# Refining a minibinder against a GCN5-related N-acetyltransferase

The target is a GCN5-related N-acetyltransferase from Bacteroidota, possibly a single domain of the full protein. Its binding site spans helices, strands and loops, and the binder is a 65-residue minibinder with two helices.

Target sequence: MEIKTLEGVDKKSILQAFNHAFSDYFISFKLTEEQLSAKMLADKIDLDLSVGVFDNGKLIAFILHGYDSIDHKKIVYNGGTGVIPEKRGSGLTKQMYRFILPVLVEKGIDTLLLEVITKNIPAIASYKKSGFKIKRELSCYKGYVEISKTTEHIEIKPLQHYNWPLMESFWEVSPTWQNSKNVLTALKDTNISLGAFIENQFVGYLIFNPVSQRIHQIAVNKDHRKKGIASALILRLNEKYGNTLSVINVDKKSKAINAFFNQIGLENHLEQVEMELELNKNHSDQG

Starting binder: MIDISDLTPEEYSALYNSLEDKMEFLSKLHEEVDDGETKEKIEYQLDIIEFMIQKLELFYPHSER

Nothing here comes from experiment: structures and outcomes alike are computed.

Binder helix 2 initially lies against an aromatic patch on the target (Phe18, Phe22, Tyr25 and Phe29) and a more polar region around target Ile117 and Asn120. Helix 1 reaches target Lys119 and His269. Each variant is compared with the parent sequence, meaning the best design so far.

## 1. K55W

K55W is predicted to improve binding. In helix 2, Lys55 rests against target Phe29 and hydrogen-bonds to its backbone. Tryptophan gives up that bond but extends its packing to target Leu31 and Gln35, suggesting that a broad ring suits this largely nonpolar surface. Elsewhere, binder Gln54 gains a hydrogen bond to target Gln272. This variant becomes the parent sequence.

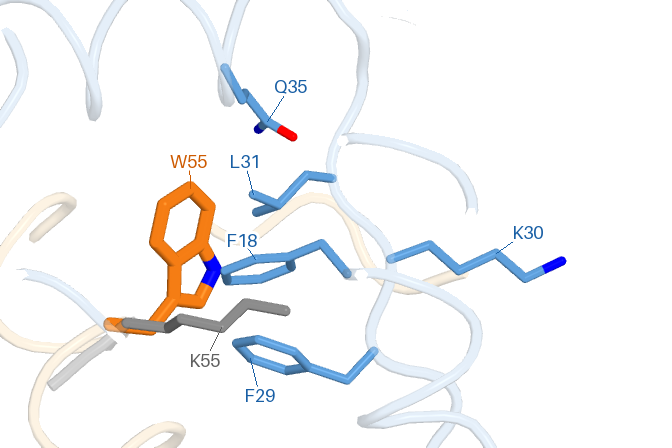
K55W beside target Phe29, Leu31 and Gln35, with the old side chain gray, the new one orange and target residues blue. Dashes in these pictures mark polar contacts in a single prediction; the text goes by what most predictions agree on, which may be fewer bonds.

## 2. E43I and I53W

Together, E43I and I53W are expected to hurt severely. In the parent's helix 2, Glu43 contacts target Pro122, and Ile53 lies against target Ile117 and Leu270. The variant cannot be placed reliably, so its contacts are unknown. Tryptophan may be too bulky here, but either edit could be responsible, and both are discarded.

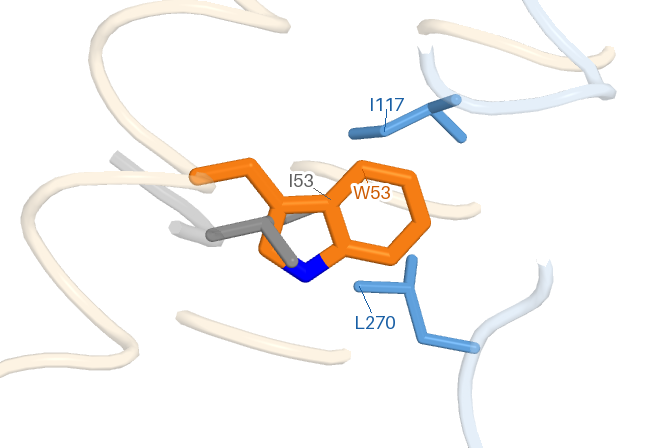
I53W with target Ile117 and Leu270.

## 3. M1Y and I53M

M1Y with I53M leaves predicted binding about the same. At the binder's N-terminus, tyrosine keeps methionine's contact with target Lys30 and adds Ser28. Met53 retains target Ile117 but loses Leu270, so a flexible nonpolar chain seems acceptable there. Neither edit is kept.

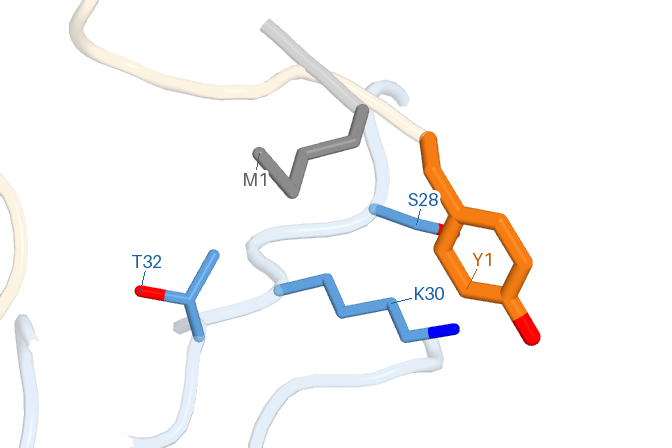
M1Y near target Ser28 and Lys30.

## 4. D3S and M52Y

The modelled interaction hardly changes with D3S and M52Y. In the N-terminal loop, Asp3 only grazes target Gln35, and serine finds no lasting partner. In helix 2, Tyr52 preserves methionine's packing against target Tyr25 and Phe29 while adding hydrogen bonds to the backbone of Phe22 and Ile27. These may merely repay the cost of removing water from the hydroxyl. The parent sequence stands.

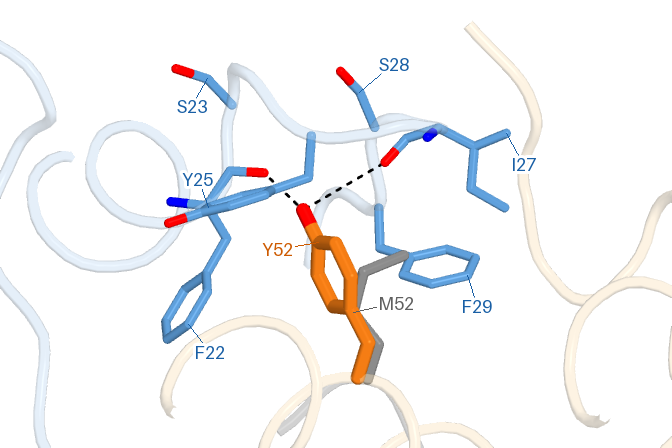
M52Y among target Phe22, Tyr25, Ile27 and Phe29.

## 5. E50A

E50A is predicted to destabilize the complex. From helix 2, Glu50 lies along target Val116 and Ile117, hydrogen-bonding to the Ile117 backbone and to Asn120. Alanine is too short to pack well and has no polar tip, which probably explains the setback. The edit is dropped.

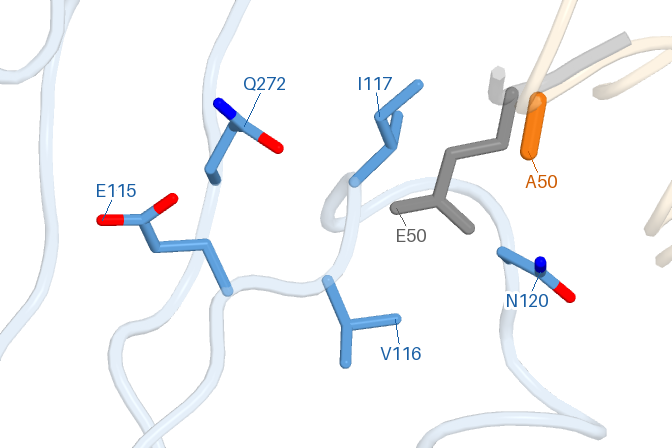
E50A facing target Val116, Ile117 and Asn120.

## 6. I48Q and S63T

I48Q and S63T have little predicted effect. Gln48, in helix 2, keeps isoleucine's contacts with target Phe22 and Tyr25 and adds hydrogen bonds to Asp24 and the Ala21 backbone. This part of the aromatic patch apparently tolerates polarity. In the binder's tail, serine and threonine alike only brush the target. Neither edit is retained.

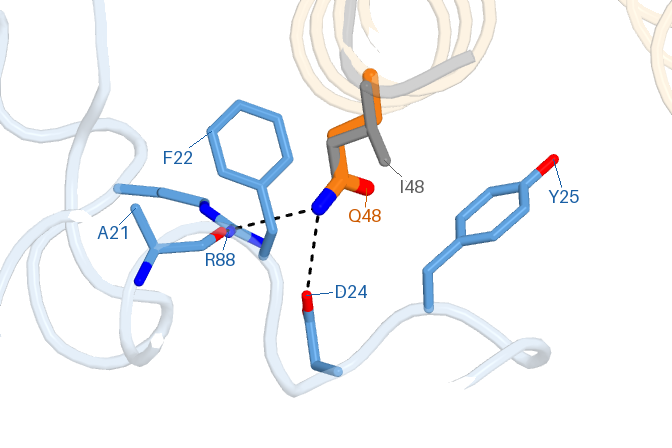
I48Q with target Ala21, Phe22, Asp24 and Tyr25.

## 7. F51Y

With F51Y, the design is about as likely to bind, by the model. Either ring projects from helix 2 onto target Phe18 and Phe22, and the added hydroxyl gains no hydrogen bond to the target. Phenylalanine stays.

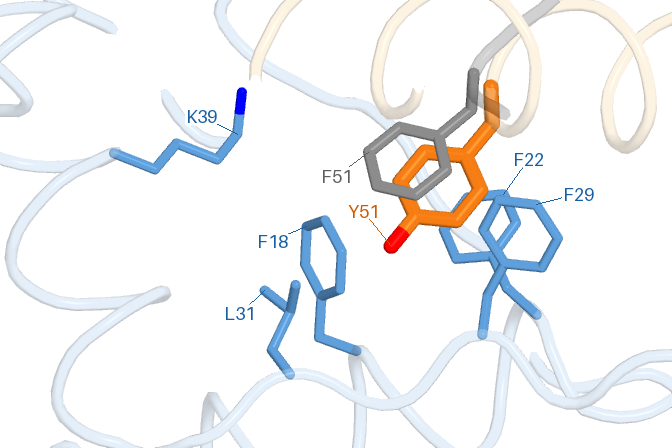
F51Y beside target Phe18 and Phe22.

## 8. Y16Q and E40T

Y16Q and E40T are expected neither to help nor to hurt. In helix 1, Tyr16 packs against and hydrogen-bonds to target His269; glutamine bonds to target Lys142 instead, perhaps an even trade. Position 40, in helix 2, makes no persistent contact in either form. The parent sequence is unchanged.

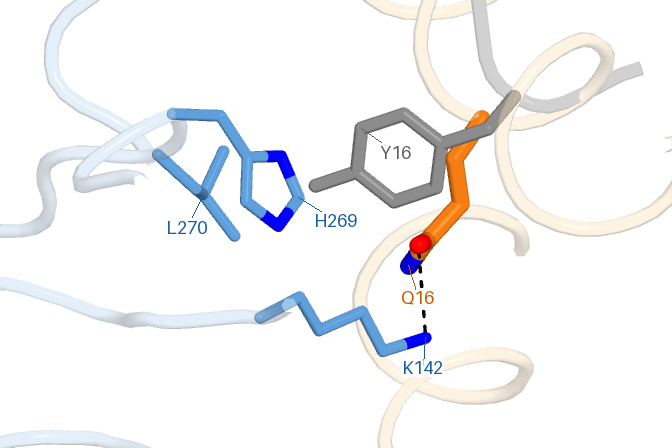
Y16Q near target Lys142 and His269.

## 9. E20V and E50Q

With E20V and E50Q, the modelled interaction gets stronger. Glu20, in helix 1, only skims target His269 and Leu270, whereas valine settles against target Lys119. Gln50 reproduces glutamate's contacts, including the hydrogen bonds to target Ile117 and Asn120. A neutral amide may be easier to bury than a carboxylate, although the edits' contributions cannot be separated. Both enter the parent sequence.

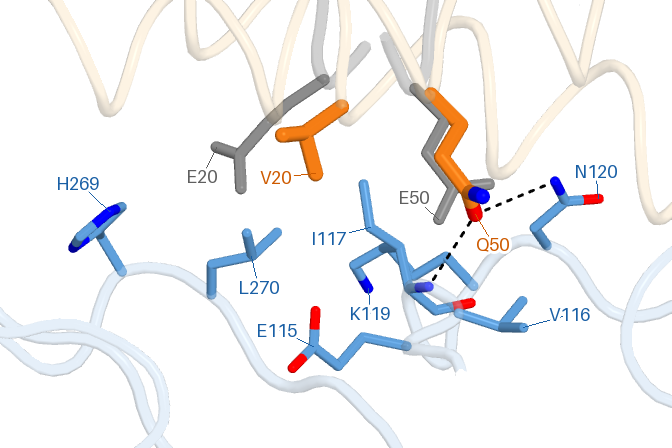
E50Q and E20V with target Ile117, Lys119, Asn120 and His269.

## 10. D47M and E57V

D47M and E57V, both in helix 2, are predicted to stabilize the complex. Asp47 scarcely reaches target Asn120 and Ala123, while methionine packs against target Thr81. Val57 keeps glutamate's contact with target Ile248 but loses the hydrogen bonds to Arg214 and His269. Nearby, binder Phe51 and Met52 gain packing against target Gly80 and Phe22, respectively. Exchanging charges for nonpolar surface plausibly outweighs the lost bonds, and the pair is carried forward.

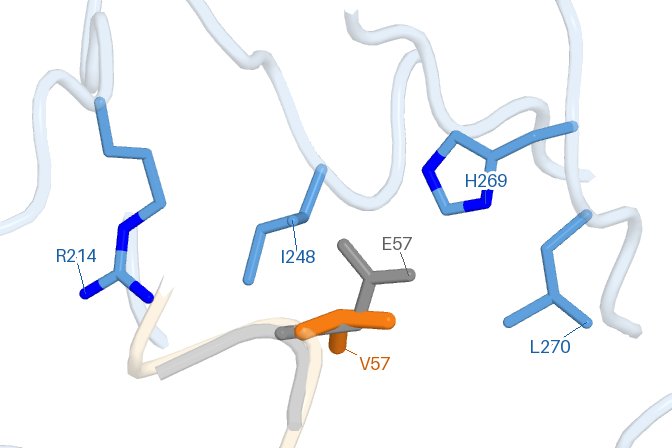
E57V among target Arg214, Ile248 and His269.

## 11. S18A and Q54T

S18A with Q54T makes the design far less likely to bind, by the model. Position 18, in helix 1, has no stable target contact before or after. Gln54, in helix 2, lies against target Ile117 and hydrogen-bonds to Gln272 and the Glu115 backbone. The shorter threonine loses those bonds, making Q54T the likelier cause, though it is not tested alone. Both edits are rejected.

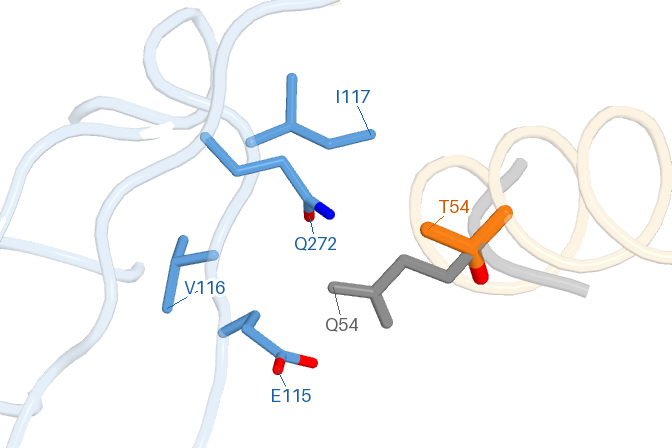
Q54T facing target Glu115, Ile117 and Gln272.

## 12. Y16F

Predicted binding holds steady with Y16F. Removing the hydroxyl eliminates hydrogen bonding to target His269, but the ring still rests on that residue and also meets Leu270. The hydroxyl therefore seems dispensable, although the parent sequence keeps tyrosine.

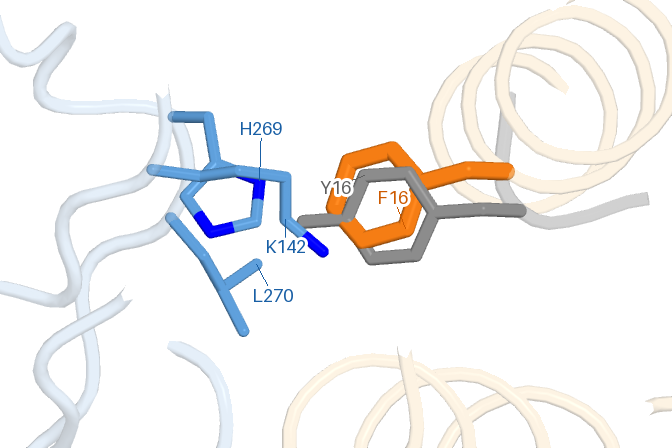
Y16F beside target His269 and Leu270.

## 13. Q45E and H62F

Q45E and H62F make little difference to modelled binding. In helix 2, Glu45 packs against target Tyr25, which glutamine only grazes. In the tail, His62 brushes target Val211, whereas phenylalanine lies against target Lys142 and Ser246. The added contacts bring no evident benefit, and neither edit is adopted.

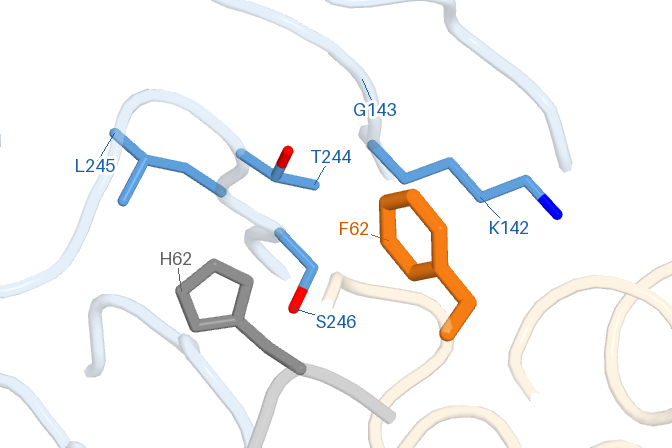
H62F near target Lys142 and Ser246, with the old binder superimposed on the new pose.

## 14. Q45E and S63T

Pairing Q45E with S63T is also predicted to be neutral. Glu45 now hydrogen-bonds to target Tyr25, while binder position 63 trades a glancing contact with target Val211 for one with Thr244. Competition from water may leave the new bond worth little. The parent sequence remains.

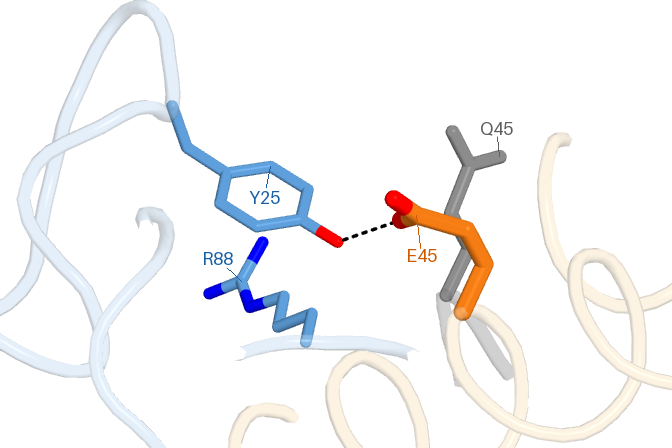
Q45E with target Tyr25 and Arg88.

## 15. I4V and V57Y

I4V and V57Y are predicted to impair binding. In the N-terminal loop, Ile4 contacts target Phe29 and forms a backbone-to-backbone hydrogen bond with Lys30; valine maintains neither. Tyr57 leaves target Ile248 for Cys140, Lys142, His269 and Leu270 and gains hydrogen bonds, while binder Tyr16 loses its hold on target His269. A loosened loop, crowding by the new ring, or both could be responsible. The edits are discarded.

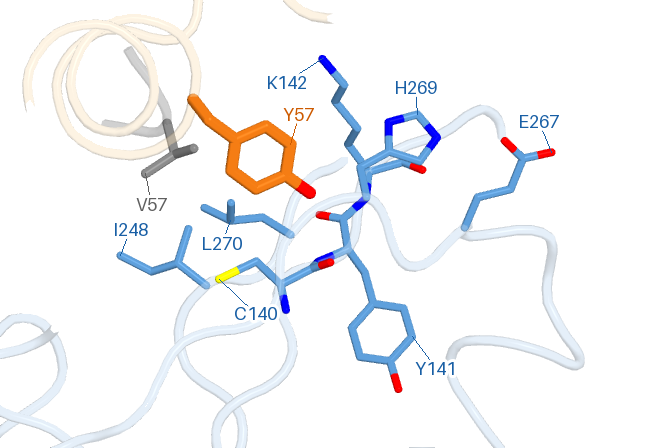
V57Y among target Cys140, Lys142, Ile248 and His269.

## 16. P61H

The modelled interaction gets weaker with P61H. Pro61, in the tail, has no consistent target contact, whereas histidine reaches target Val211 and Ser212. Meanwhile, binder Val57 shifts from target Ile248 to Cys140, and binder Tyr16 loses a hydrogen bond to target His269. Proline's rigidity may help position the end of helix 2, and the edit is not kept.

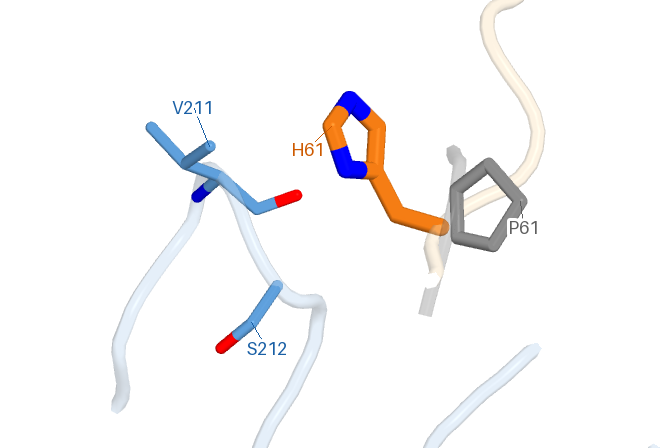
P61H beside target Val211 and Ser212.

## What the target wants from a binder

The best design is variant 10, which carries E20V, D47M, E50Q, K55W and E57V and is predicted to bind far better than the starting design.

Final binder: MIDISDLTPEEYSALYNSLVDKMEFLSKLHEEVDDGETKEKIEYQLMIIQFMIQWLVLFYPHSER

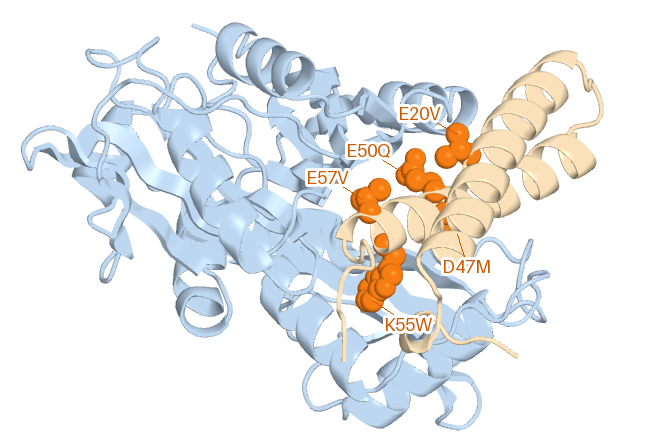
The final complex, with the target pale blue, the binder pale orange and side chains that differ from the start as orange spheres.

The predictions favor an interface carried by binder helix 2. Against the target's aromatic patch, they favor large side chains: tryptophan at 55, phenylalanine or tyrosine at 51, and methionine or tyrosine at 52. Around target Ile117, they favor polar side chains long enough to reach the backbone, as binder Gln50 and Gln54 do, beside a medium-sized nonpolar residue at 53. Nonpolar residues appear preferable to acids at binder positions 20, 47 and 57, although that evidence comes from paired edits.

The predictions argue against trimming binder position 50 to alanine or replacing Pro61 with histidine. Less certainly, they also argue against shortening Gln54 or Ile4 and placing bulky rings at 53 or 57. Extra contacts at the binder's ends bring no predicted gain, so the priority is to preserve the packing and hydrogen bonds at the heart of helix 2.